# Fitting a helical minibinder to a ChrR cupin-like domain

A tyrosine stood out on one strand of the binding site, offering both an aromatic ring to lean against and a hydroxyl for hydrogen bonding. It belonged to the target, a ChrR Cupin-like domain-containing protein from Pseudomonadota, and lay between an acidic loop and a largely nonpolar stretch of sheet.

Target sequence: MSVSTQLSLPDGLQGPPADIEWTPLREGVVAAWLYRDPDGGPAAAYLRYEPGARVPAHRHPGAEHIIVLAGEQEDEYGRYPSGSVIVNPPGSCHSVLSRTGCLVLIIWAQQVEFLESD

The starting design, a 79-residue minibinder, laid two helices across this surface.

Starting sequence: NEEAERKIESLIQILLIIILIINAFFMQIIEEAKESGKFSPEEIKEIRREIYRDHNEIDEEIDRIIIRLMRMLRKLRNQ

Predicted starting complex, target first:
Amino acid sequence: MSVSTQLSLPDGLQGPPADIEWTPLREGVVAAWLYRDPDGGPAAAYLRYEPGARVPAHRHPGAEHIIVLAGEQEDEYGRYPSGSVIVNPPGSCHSVLSRTGCLVLIIWAQQVEFLESD
Amino acid sequence: NEEAERKIESLIQILLIIILIINAFFMQIIEEAKESGKFSPEEIKEIRREIYRDHNEIDEEIDRIIIRLMRMLRKLRNQ
């Protein structure tokens, strides 16, 4: 079950620098990786969703922290405006939609595995 | 109390930054070990396994603290 709270936008958790490299993650979603274990362990990235973009159902093998820096995203458990911090515990599943588009920072203890090919 | 809320919000942010730094640092240690050429692939696998064990224990402790702080913040706001 996701646990969340909304913070004031912090000085220490800034958005990505303007020159950061973005790579496609899936339709409507790009990622800018801060670090990424090639063997599926820890990773962190900024993700940018276009308005209406979705991430299909996936399971979190480790903890996932999501910080909503701008815009809004939602899952089956709630809606998360800018300033939200979401903790998705190991074993949790959800799908994500961003109606407005959003910019998030995500920290993974272990990288997710999608339940279906896309 | 707004000052208490702001301090708790700052601590949550600091802890998230600490998680980022620790994760990046552990991964960098593994990469430096690989680049040294002094460890076999099997030794690298064992080093990764040990480091991930320690890393997961640290992350779990920090997660518990963050969740507790989130709960405190909700109480302060919903009084």

All structures here were predicted, and each effect came from comparing computed interfaces, with nothing measured. Each candidate was made from, and judged against, the best design so far, called the reference.

## 1. E9V

Introducing E9V into the binder sharply lowered its predicted affinity. In helix 1, E9 had rested against target L7 and hydrogen-bonded to target S8, including its backbone. Valine cannot form those side-chain bonds and suits helices poorly, which may have mattered in this background. The candidate could not be placed reliably on the target, so the cause stayed uncertain.

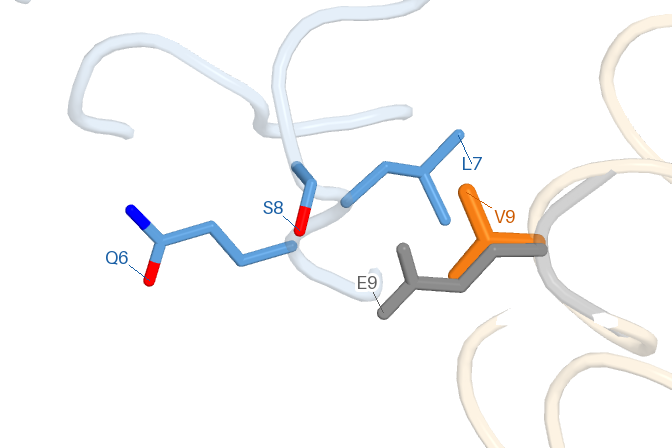
E9V is laid onto the earlier design's pose near target Q6, L7 and S8, with the old side chain gray, the new one orange and target residues blue. The close-ups each come from a single predicted structure, whose polar contacts are dashed; only those that persist from model to model count as bonds in the text.

## 2. E9A

The E9A candidate was predicted to be a worse binder than the reference. Alanine still touched target L7 but gave up the hydrogen bonds to S8. Since alanine favors helices, the missing polar contacts were the likelier cost.

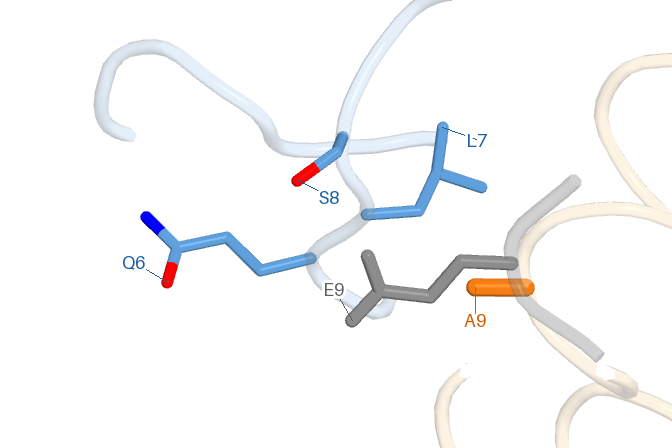
E9A is shown beside target Q6, L7 and S8.

## 3. E9R

With E9R in place, modelled binding was far weaker than for the reference. No trustworthy arrangement of the complex emerged. Arginine is longer and oppositely charged, and probably could not reproduce the glutamate's hydrogen bonds to target S8.

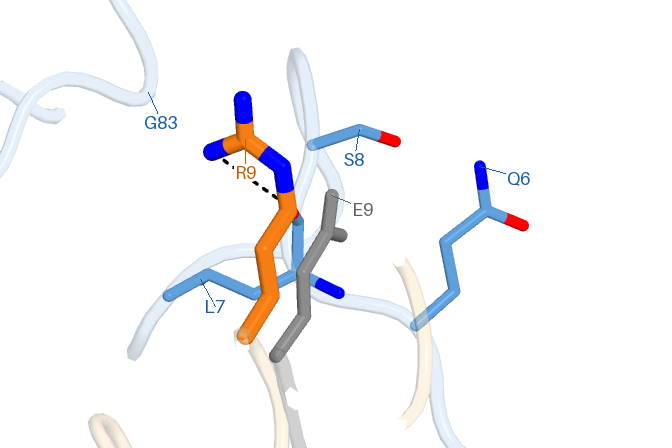
E9R is shown with target Q6, L7, S8 and G83.

## 4. Q13Y + R48F

Engineered into the reference, Q13Y + R48F loosened predicted binding. In helix 1, the tyrosine kept the glutamine's contact with target L7 and also reached L13 and I67. In helix 2, phenylalanine merely leaned on target D37, where arginine had formed salt bridges with D37 and D39. Binder M27 also left target P42. Setting a nonpolar ring against an acidic loop was a plausible cost, although neither mutation was tried alone.

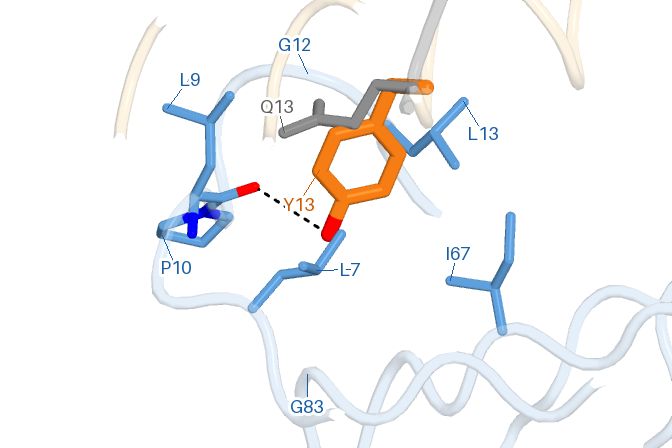
Q13Y is shown among target L7, P10, L13 and I67.

## 5. Q13A

The outcome of Q13A was no real change in computed binding. Position 13 shifted its contact from target L7 to target L13, which binder I17 stopped touching. The glutamine therefore seemed dispensable, and the starting design remained the reference.

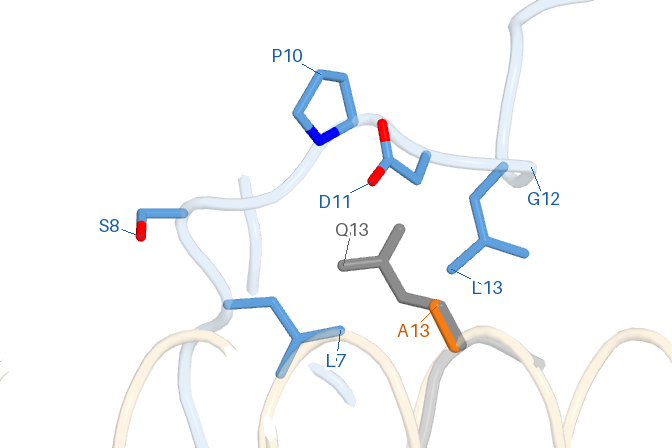
Q13A is shown near target L7, P10 and L13.

## 6. E9K + Q13N + D59E

E9K + Q13N + D59E impaired predicted binding. Lysine lost the glutamate's hold on target L7 and S8 and found no lasting partner, while asparagine met target L13 instead of L7. In helix 2, E59 settled against target A109, which aspartate had only grazed, and binder H55 lost target P42. The earlier single mutations made position 9 the leading suspect, without proving it responsible.

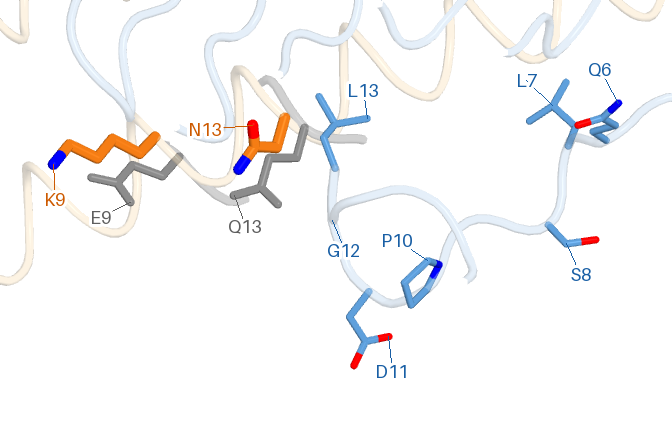
Q13N and E9K are shown with target L7, S8, P10 and L13.

## 7. Q13E + D63N + R77F

Introducing Q13E + D63N + R77F left predicted affinity about where it was. Binder E13 lay against target P10 and L13 instead of L7. In helix 2, N63 retained the aspartate's hydrogen bond to target H65, whereas F77 lost the arginine's bond to the backbone of target Q6. Either that bond contributed little or the other changes offset its loss.

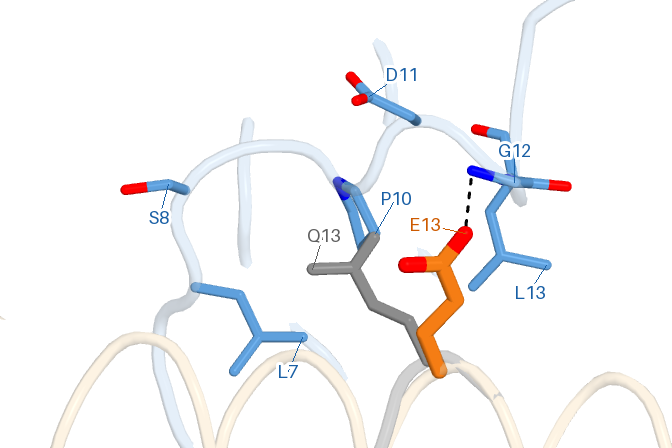
Q13E is shown beside target L7, P10 and L13.

## 8. R48H

The R48H candidate was computed to be about as good a binder as the reference. Histidine replaced the salt bridges to target D37 and D39 with a hydrogen bond to D37, and binder M27 lost contact with target Y35. A polar partner for the acidic loop apparently sufficed here, even without a full positive charge.

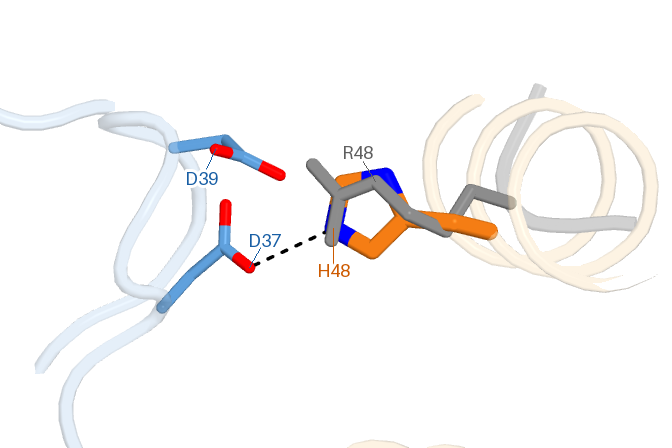
R48H is shown with target D37 and D39.

## 9. L73R

With L73R in place, predicted binding was much weaker than for the reference. This helix 2 leucine had only brushed target T5 and L7, and the candidate had no dependable placement, so contacts did not explain the size of the loss. A long, charged side chain may have been hard to accommodate beside that strand.

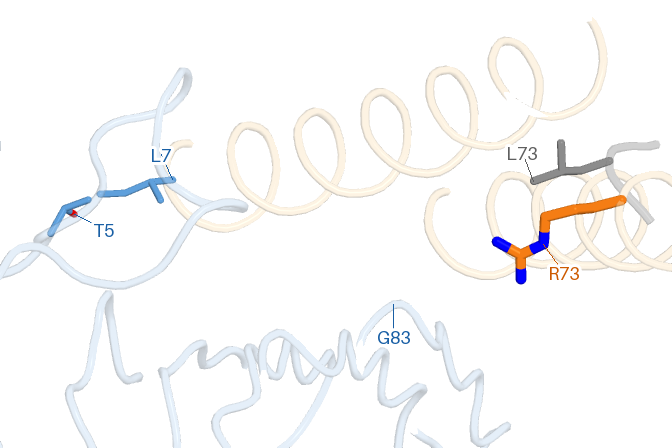
L73R is shown near target T5, L7 and G83.

## 10. M27V

Engineered into the reference, M27V greatly tightened modelled binding. The helix 1 methionine had spread across target Y35, R36, D37 and P42, while valine sat against just D37 and P42. Farther along the helix, binder K34 gained a salt bridge to target D39, and binder E31 reached target P38, though it also neared the like charge of D37.

The shorter side chain may have let the helix settle closer to the acidic loop, so that a residue touching less helped its neighbors touch more. This candidate became the reference.

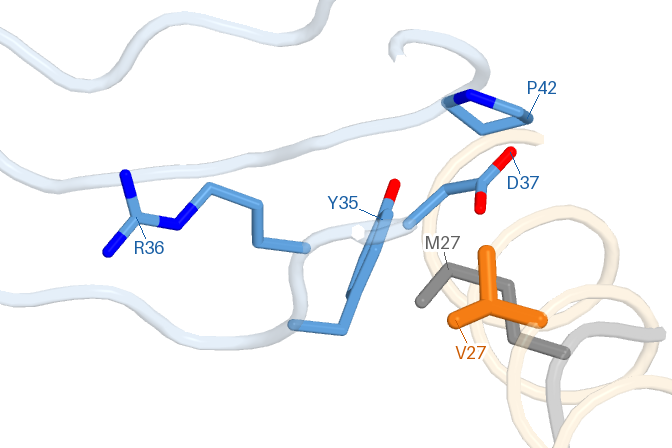
M27V is shown with target Y35, R36, D37 and P42.

## 11. D63Q + R74N

The outcome of D63Q + R74N was a gain in predicted binding. Glutamine, longer than aspartate and uncharged, traded the hydrogen bond to target H65 for packing against A63, H65 and V87. Also in helix 2, N74 kept the arginine's bond to the backbone of target S4 and added one to T5. Binder I67 picked up target V87, while binder L16 lost target V85.

Helix 2 seemed to fit the strands more snugly, though the credit could not be divided. Both mutations were carried forward.

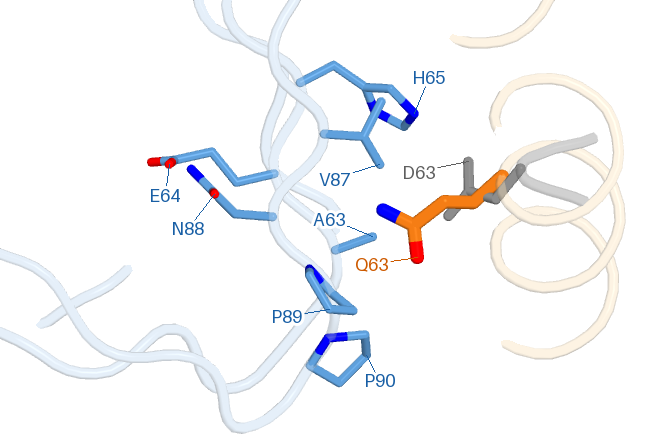
D63Q is shown among target A63, E64, H65, V87 and P89.

## 12. N23L + E31R + R77Q

N23L + E31R + R77Q impaired computed binding. In helix 1, leucine still lay against target Y35 and P42 but lacked the asparagine's hydrogen bond to Y35. Binder R31 removed the like-charge pairing with target D37 but made no lasting contact, and binder Q77 lost the bond to the backbone of target Q6.

Binder L20 and A24 also came away from target Y35, and binder V27 from target D37, although binder L16 and I19 gained contacts on the sheet. This suggested that helix 1 had shifted off the tyrosine.

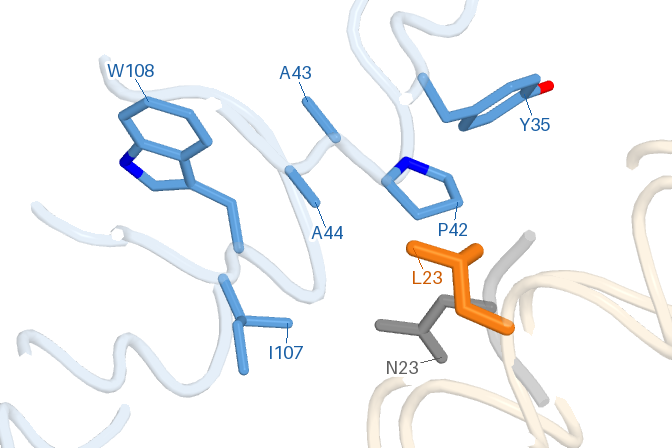
N23L is shown near target Y35, P42, I107 and W108.

## 13. E9V + L16Y + I19T

Introducing E9V + L16Y + I19T kept predicted affinity roughly level. Valine touched target L7 without bonding to S8. Binder Y16 left target L13 but hydrogen-bonded to H65 and lay against H65, I67, V85 and I107. Binder T19, like the isoleucine before it, only skimmed the surface, while binder H55 and Q63 lost target A109 and V87, respectively.

E9V had been very costly in the starting design, so its effect depended on context. The new tyrosine or the mutations already adopted may have compensated. The reference was unchanged.

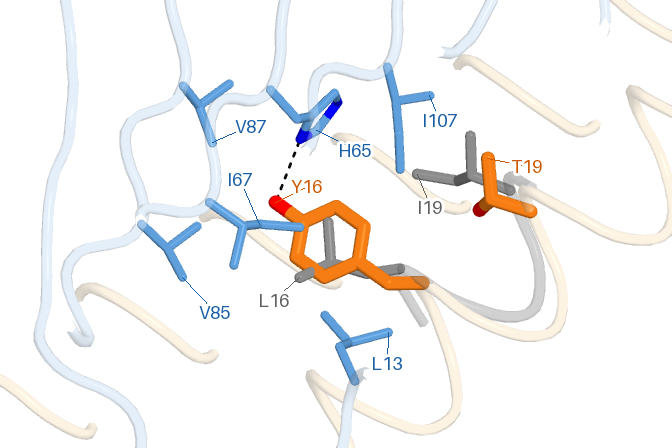
L16Y and I19T are shown with target H65, I67, V85 and I107.

## 14. E31H + R77Q

The E31H + R77Q candidate was predicted to bind about as well as the reference. Histidine gave up the glutamate's contact with target P38 and its unfavorable approach to D37, and glutamine again lost the bond to target Q6. That tolerance pointed toward N23L as the problem in candidate 12, although position 31 had carried a different residue there.

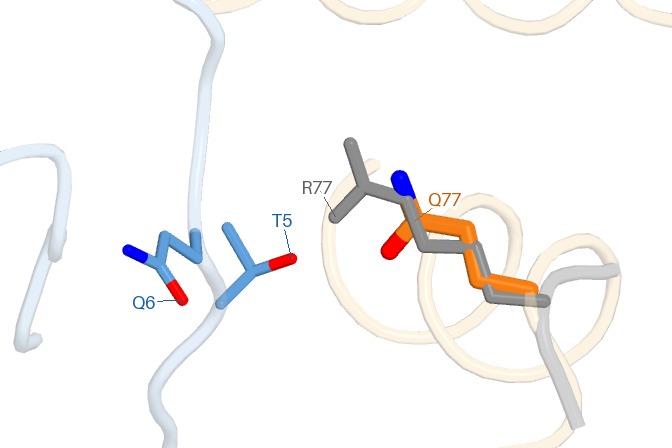
R77Q is shown beside target T5 and Q6.

## 15. K34R

With K34R in place, modelled binding was about the same as for the reference. Arginine maintained the salt bridge to target D39, suggesting that either positive side chain would serve. Binder E31 drew away from target D37 and P38, and binder H55 from target A109, with no evident net effect.

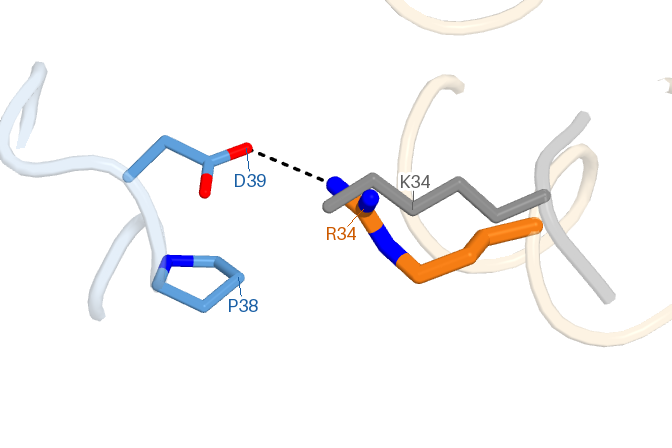
K34R is shown with target P38 and D39.

## 16. L20F + I21L + D59N

Engineered into the reference, L20F + I21L + D59N tightened predicted binding. Binder L20 had touched target Y35 and I107. The larger phenylalanine also reached L34 and A44, and a backbone hydrogen bond to Y35 appeared. Binder position 21 stayed out of the interface, while N59 rested against target A109, which aspartate had scarcely reached.

Binder N23 and Q63 gained bonds to the backbones of target W108 and E64, respectively, and binder L16 regained target V85 as helix 1 lost contacts with target G12 and L13. Fuller coverage of the nonpolar patch was a reasonable explanation, but L20F was never isolated. All three mutations entered the reference.

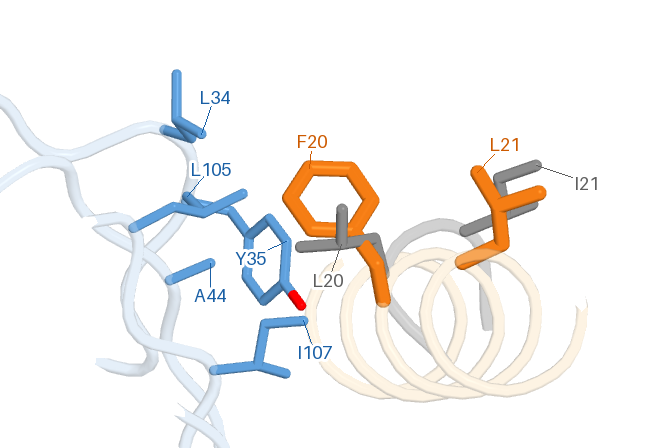
L20F and I21L are shown with target L34, Y35, A44 and I107.

## 17. V27N + Q63K

The outcome of V27N + Q63K was a large loss of predicted binding. In the reference, V27 lay against target Y35, D37 and P42, while binder Q63 nestled among target A63, H65, V87 and P89 and bonded to the backbones of E64 and N88. The candidate could not be positioned with confidence. A polar group at 27 and a positive charge at 63 would each be costly to shield from water, and either could have been responsible.

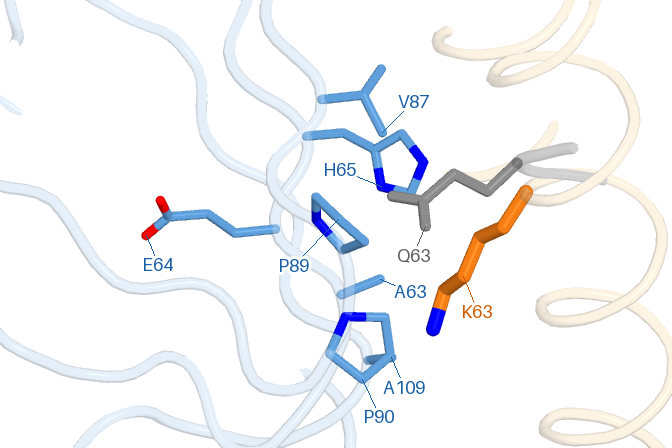
Q63K is shown among target A63, E64, H65, V87 and P89.

## 18. I8T + Q13L

I8T + Q13L hardly moved computed binding. Binder position 8 had no lasting contact before or after. Leucine kept the glutamine's packing against target L7 and P10 but lost its bond to the S8 backbone. Binder M70 gained target V85, while binder R48 lost its salt bridge to target D39 and binder N74 its bond to target S4. Neither mutation was kept.

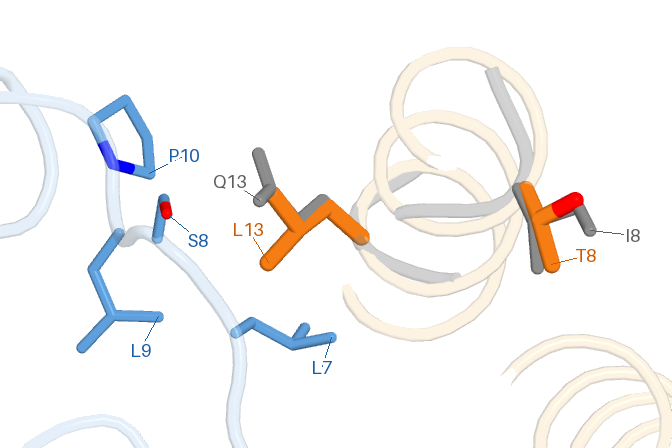
Q13L and I8T are shown near target L7, S8, L9 and P10.

## The final design

The best design was candidate 16, carrying L20F + I21L + M27V + D59N + D63Q + R74N. It was predicted to bind far better than the starting design, and its interface was modelled with confidence.

Final sequence: NEEAERKIESLIQILLIIIFLINAFFVQIIEEAKESGKFSPEEIKEIRREIYRDHNEINEEIQRIIIRLMRMLNKLRNQ

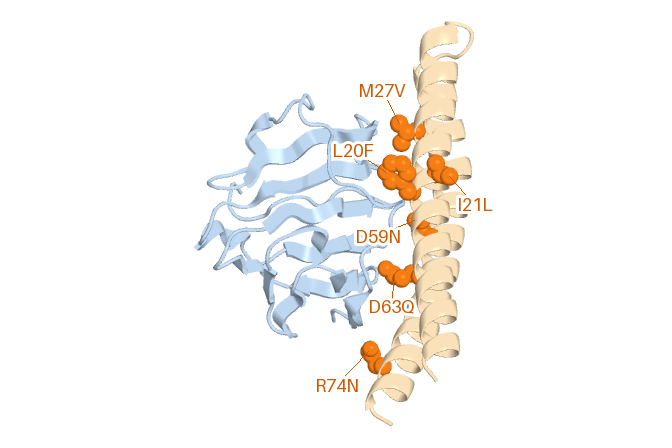
The whole final complex is shown with the target pale blue, the binder pale orange and the side chains that differ from the start as orange spheres.

## What this target wanted from a binder

Around target Y35 and P42, the predictions favored a compact nonpolar residue at binder position 27, where valine gave the only gain traced to a single mutation. The best design paired it with an aromatic ring at 20 and a hydrogen-bonding asparagine at 23. Facing the target's acidic loop, a positive side chain at 34 and arginine or histidine at 48 fitted the models.

Along helix 2, the predictions favored neutral amides at 59, 63 and 74, with the last two bonding to target backbone, although all arrived in combinations. Glutamate was the safest choice at binder position 9, while 13, 31 and 77 tolerated some substitution.

The predictions argued against a positive charge at binder position 9 and arginine at 73. Less certainly, because these mutations came with others, they also disfavored leucine at 23, asparagine at 27, phenylalanine at 48 and lysine at 63.